A phenylalanine, set on a strand among lysines, marks the site addressed here on DNA polymerase III subunit epsilon from Thermotogota. All structures and binding effects below are computed, and none comes from a laboratory measurement.

The target's sequence is: MIWNDTLFFVVDTETTGTDPFGGDRIVEIAAVPVFKGKIFMNKAFHSLVNPHVRIPALIQKVHGITNEEIEEAPDMGTVYENFRDYVKGSVLVFHNANFDLAFLDMMAKETGNFPITNFYIDTLDISEEIFGRPHSLKWLCERLGIKDKIEHRALLDAKVTAKVFVRLIRLLGEHKVDDFIRRKRG

The starting design, a 67-residue minibinder, is: MGVTLEDFAEPSPEELEMLAKMTPEERQRYADEQFAEFREASARARRRVRRIVRYFETGIPLSEDDD

A binder loop pairs with the target's backbone on either side of that phenylalanine, Phe40, while the binder's second helix lies across the neighbouring surface. Each variant is made from, and compared with, the incumbent, meaning the best design so far.

What's the verdict on phenylalanine in place of the binder's Pro11?

Favourable: predicted binding improves greatly, and this variant becomes the incumbent. The loop proline only grazes target Arg170, whereas phenylalanine rests against target Lys38 and Phe40. An aromatic ring probably suits the surface formed by another ring and a lysine's hydrocarbon stem. The pose also shifts, adding loop contacts with target Met41, Asn42 and Lys159 and shedding helix contacts with target Lys36 and Lys38, so the gain may not be purely local.

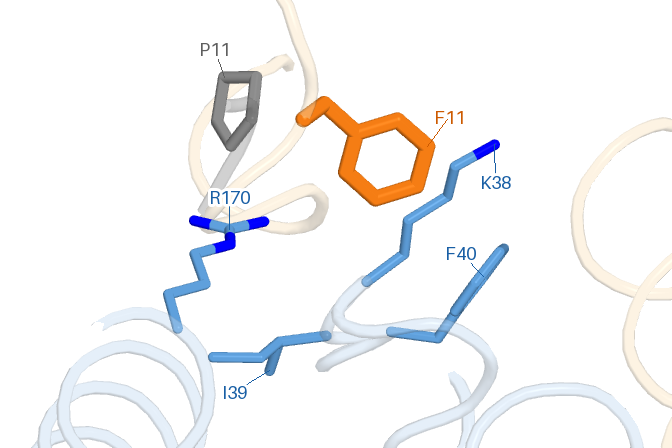
Phenylalanine (orange) in place of binder Pro11 (gray), with target Lys38, Ile39, Phe40 and Arg170 in blue. In every panel, a dashed line is a polar contact in that particular model; the discussion ignores those that don't recur across predictions.

Is glutamine in place of the binder's Phe8 expected to enhance or reduce affinity?

It is expected to reduce it sharply, and the incumbent stays. Phe8, in the same loop, lies against target Phe40. The glutamine variant cannot be placed reliably on the target, so its contacts are unknown. A polar amide is plausibly a poor replacement for ring-to-ring packing.

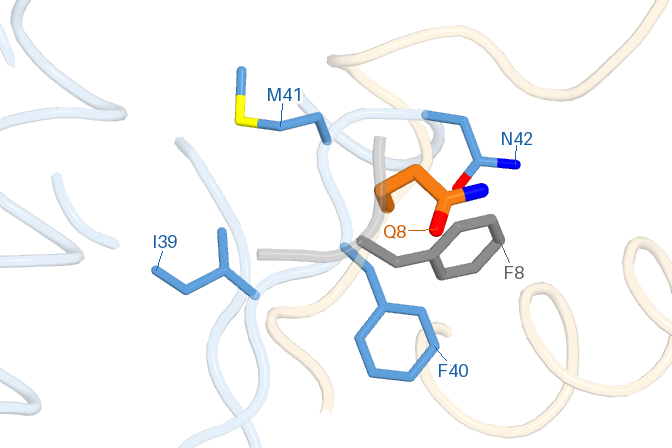
Glutamine in place of binder Phe8, laid onto the earlier design's pose, with target Ile39, Phe40, Met41 and Asn42.

Could you tell me whether leucine in place of the binder's Ala9 improves affinity?

No, predicted affinity drops steeply, so alanine is kept. Both residues touch target Ile39 and share a backbone hydrogen bond with it, and leucine also reaches target Met41 and Lys159. However, the binder moves, gaining helix contacts while its Val3, Glu6 and Asp7 lose loop contacts. The larger side chain may fit only by unsettling the loop around it.

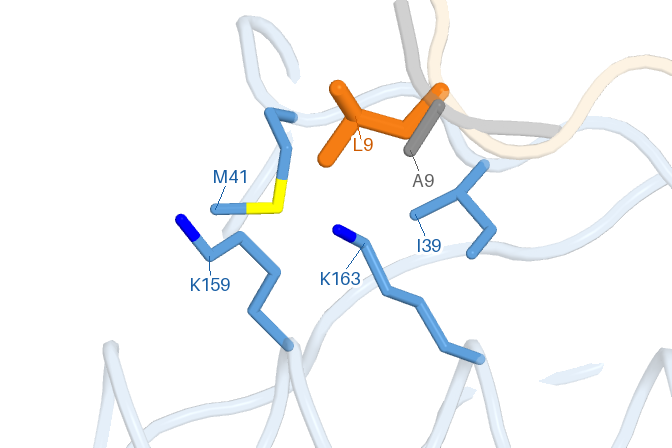
Leucine in place of binder Ala9, with target Ile39, Met41, Lys159 and Lys163.

True or false: relative to the incumbent, methionine in place of the binder's Arg46 would favour binding?

True, by prediction, and the substitution joins Phe11 in the incumbent. Arginine, on the second helix, hardly reaches target Gly89, while methionine settles against the target loop at Gly89 and Ser90. A flexible, uncharged side chain may lie more easily on this surface. Binder Ser42 also gains a hydrogen bond to the backbone of target Gly89, and binder Phe56 moves from target Asp178 and Asp179 to Arg182.

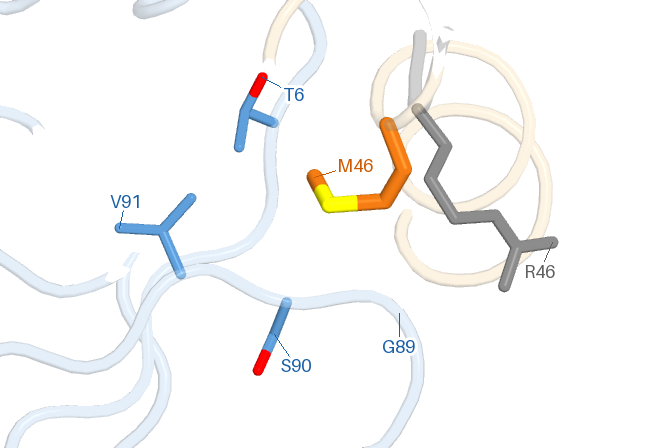
Methionine in place of binder Arg46, with target Thr6, Gly89, Ser90 and Val91.

Is binding lower or higher with valine in place of the binder's Phe38 and phenylalanine in place of its Val53?

Much lower in the model, and neither helix substitution is kept. Position 38 retains target Phe35 but trades target Phe40 for Leu7. Position 53 retains target Phe119 but trades target Ile181 for Arg183. Binder Met46 also slips off target Gly89 and Ser90 onto Thr6 and Val91. The helix may sit less well, but the loss cannot be assigned to either substitution alone.

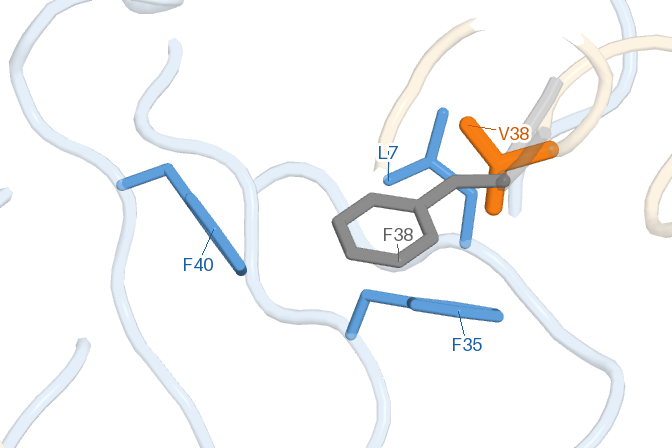
Valine in place of binder Phe38, with target Leu7, Phe35 and Phe40.

What's the verdict on aspartate in place of the binder's Glu10?

Unfavourable, with weaker predicted binding, so glutamate stays. From the loop, Glu10 extends along target Ile39, Lys163, Val166 and Arg167 and forms salt bridges with target Arg167 and Arg170. Aspartate keeps only the Ile39 contact and the Arg167 bridge. It has the same charge but is a carbon shorter, which suggests that reach matters in this basic patch.

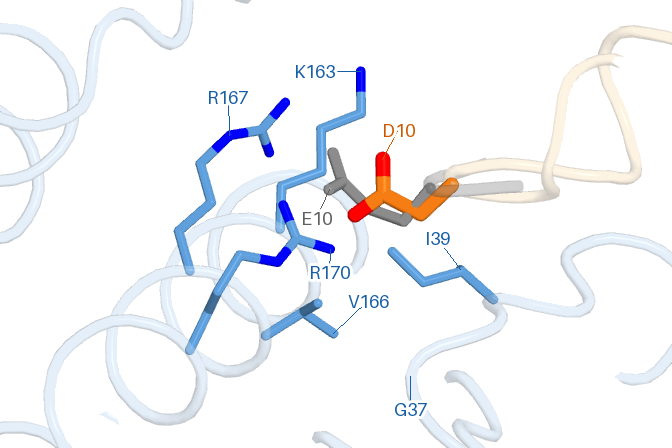
Aspartate in place of binder Glu10, with target Ile39, Lys163, Val166, Arg167 and Arg170.

Is methionine in place of the binder's Val53 expected to be affinity-enhancing or affinity-reducing?

It is expected to be reducing, and valine remains. Valine nestles against target Phe119 and Ile181, whereas methionine touches only Phe119. Distant contacts also lapse, including the packing of binder Glu10 against target Arg167. A compact, branched side chain seems to fit this hydrophobic spot best, consistent with the earlier phenylalanine also losing Ile181.

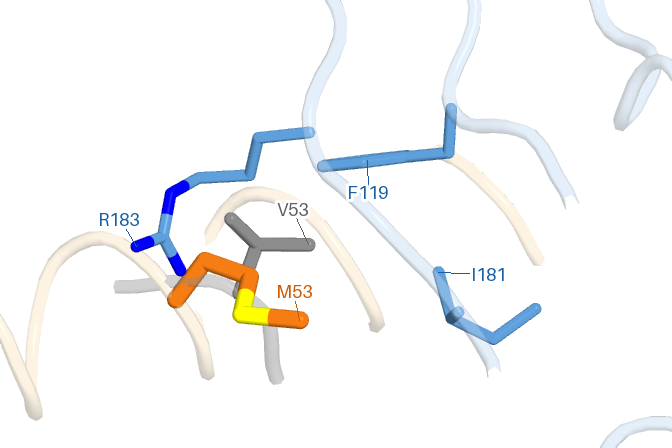
Methionine in place of binder Val53, with the old binder laid onto the new pose beside target Phe119, Ile181 and Arg183.

Would you tell me whether leucine in place of the binder's Phe38 improves affinity?

No, computed affinity falls a long way, and the incumbent stands. Leucine keeps the contacts with target Phe35 and Phe40 and adds target Leu7, so its own contacts do not explain the fall. Losses elsewhere may contribute: binder Phe8, Glu10 and Asp32 no longer lie against target Phe40, Arg167 and Lys43, respectively.

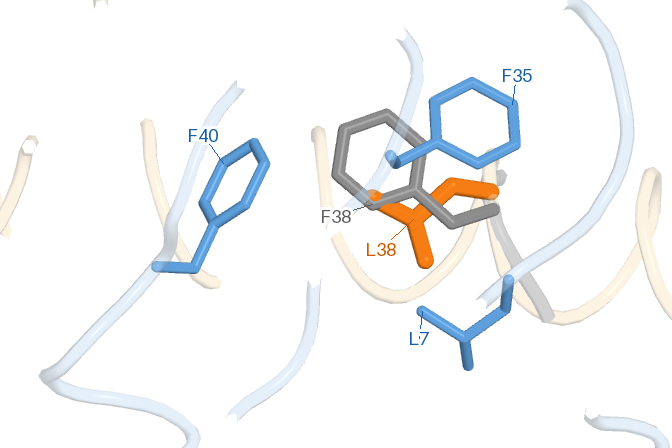
Leucine in place of binder Phe38, with target Leu7, Phe35 and Phe40.

True or false: alanine in place of the binder's Phe38, together with lysine in place of its Phe56, would favour binding?

True: predicted binding improves, and both pass into the incumbent. Alanine keeps target Phe35 but gives up Phe40, and binder Glu37 gains a salt bridge with target Lys36. Where Phe56 leans on target Arg182, lysine instead hydrogen-bonds to the backbone of target Asp178, Asp179 and Ile181. An amino group suits the carbonyls typically exposed at a helix end, but neither substitution is tested alone, so the credit belongs to the pair.

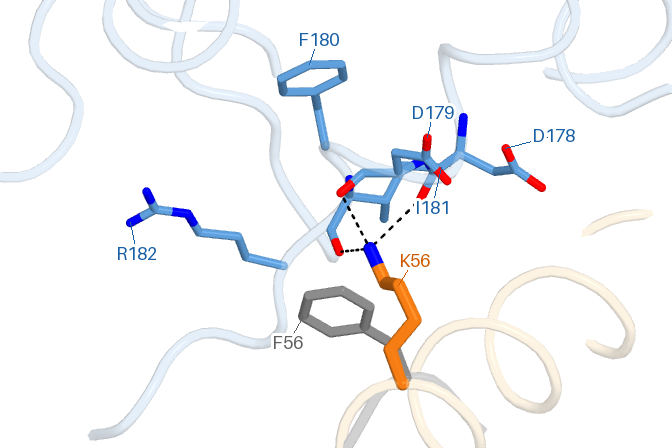
Lysine in place of binder Phe56, with the target stretch from Asp178 to Arg182.

Is binding lower or higher with glutamine in place of the binder's Lys56?

Neither; it is predicted to be essentially the same, and lysine stays. Glutamine keeps the hydrogen bond to the backbone of target Asp178 but loses those to Asp179 and Ile181, and binder Arg54 comes near the like-charged target Arg183. Lysine's fuller network therefore appears dispensable.

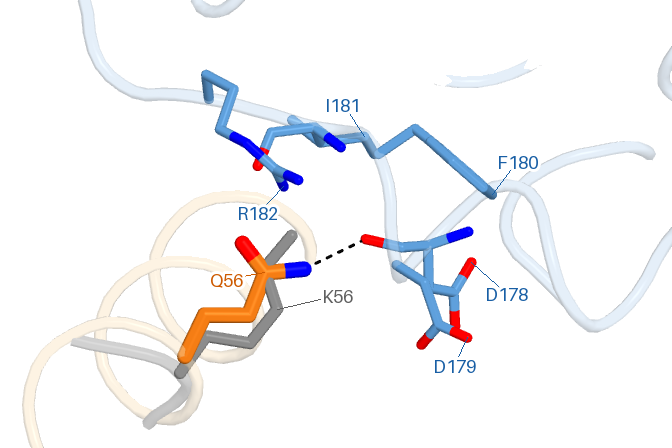
Glutamine in place of binder Lys56, with the target stretch from Asp178 to Arg182.

What's the verdict on threonine in place of the binder's Asp7?

Neutral. Modelled binding is about unchanged, and aspartate is retained. Threonine preserves the backbone hydrogen bond with target Met41 and the contact with target Asn42, though packing against Met41 is lost. This loop position probably works mainly through its backbone, which either residue can supply.

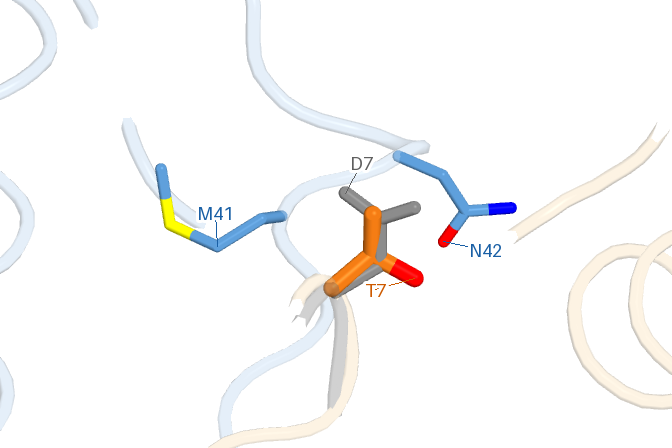
Threonine in place of binder Asp7, with target Met41 and Asn42.

Are glutamine in place of the binder's Met46 and leucine in place of its Lys56 expected to enhance or reduce affinity?

Together they are expected to do neither, and the incumbent is unchanged. Glutamine leaves target Ser90 but stays against Gly89 and hydrogen-bonds to its backbone. Leucine cannot make lysine's side-chain hydrogen bonds and simply touches target Asp179. Both positions may be tolerant, or a gain at one may offset a loss at the other.

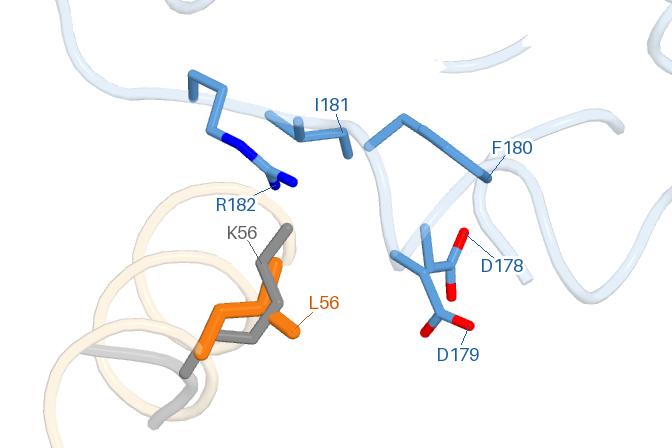
Leucine in place of binder Lys56, with the target stretch from Asp178 to Arg182.

May I ask whether lysine in place of the binder's Ile52 improves affinity?

No, predicted affinity holds steady, and isoleucine stays. From the second helix, both residues contact target Ile2 and Asp178, and lysine adds a salt bridge with the aspartate. Surface charge pairs often barely repay the cost of displacing water, which may be the case here.

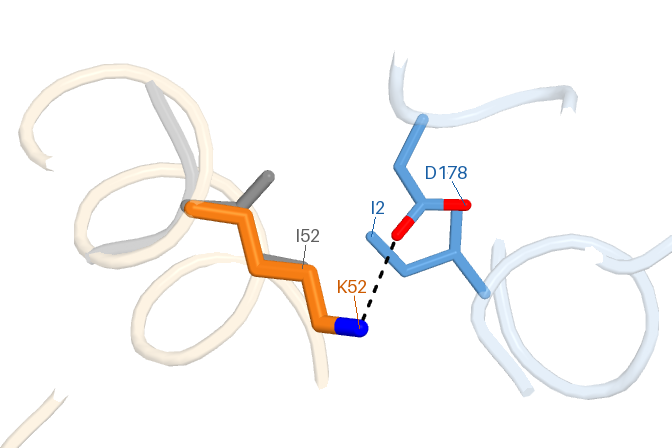
Lysine in place of binder Ile52, with target Ile2 and Asp178.

True or false: leucine in place of the binder's Ile52 would favour binding?

False; binding is predicted to be about the same, so leucine is not adopted. It remains against target Asp178 but loses target Ile2. Taken with the lysine variant, this suggests that the position is undemanding about shape and charge.

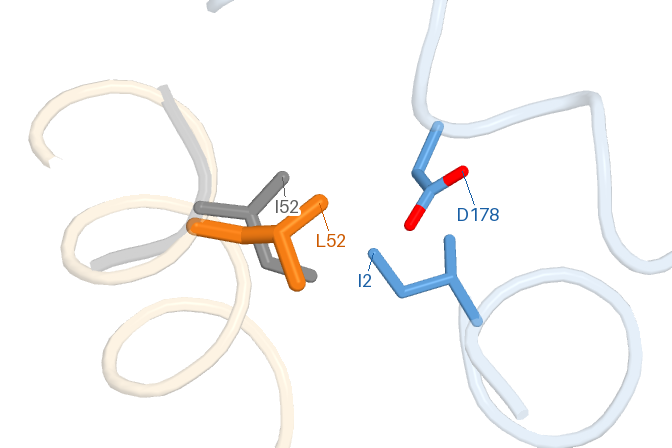
Leucine in place of binder Ile52, with target Ile2 and Asp178.

Is binding lower or higher with asparagine in place of the binder's Glu10?

Lower, as computed, and glutamate is kept. Asparagine still touches target Ile39 and adds a hydrogen bond to the backbone of target Gly37. It forfeits the salt bridges with target Arg167 and Arg170, along with the packing against that helix. As with aspartate, the shorter side chain apparently cannot span the patch, and here the charge is missing too.

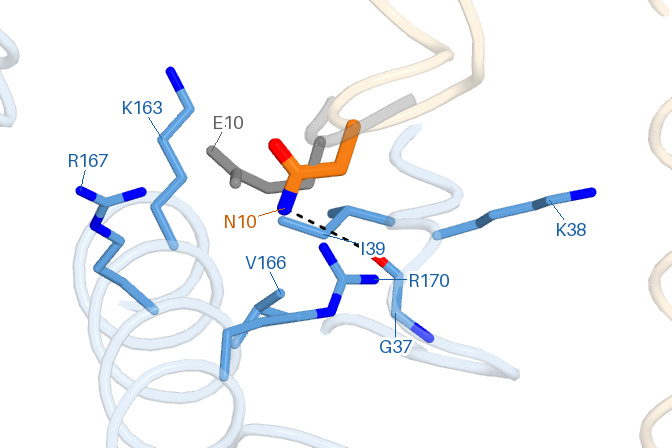
Asparagine in place of binder Glu10, with target Gly37, Ile39, Lys163, Val166, Arg167 and Arg170.

Which design comes out best overall?

It is the one with phenylalanine in place of Pro11, alanine in place of Phe38, methionine in place of Arg46 and lysine in place of Phe56. It is predicted to bind far better than the start, and its interface is modelled with confidence.

Its sequence is: MGVTLEDFAEFSPEELEMLAKMTPEERQRYADEQFAEAREASARAMRRVRRIVRYKETGIPLSEDDD

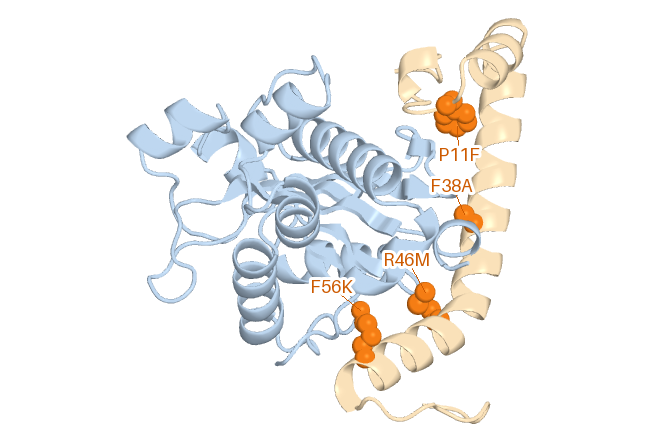
The whole final complex, with the target pale blue, the binder pale orange and the side chains that differ from the start as orange spheres.

What does this target want from a binder?

In the binder's loop, the predictions favour backbone pairing from positions 7 and 9 to target Met41 and Ile39, with a small side chain at 9. They favour aromatic rings at 8 and 11 against target Phe40, and a glutamate at 10 long enough to reach target Arg167 and Arg170.

Along the binder's second helix, they favour compact valine at 53 against target Phe119 and Ile181, and methionine over arginine at 46 beside target Gly89. Position 38 follows no simple size rule: alanine is favoured in company with Lys56, yet leucine alone, or valine paired with Phe53, fares far worse than phenylalanine. Binder positions 7 and 52 tolerate the alternatives tried, as does 56 once lysine is there.

The predictions argue against glutamine at binder position 8, added bulk at 9 or 53, and a shorter side chain at 10, even when the replacement makes new contacts of its own.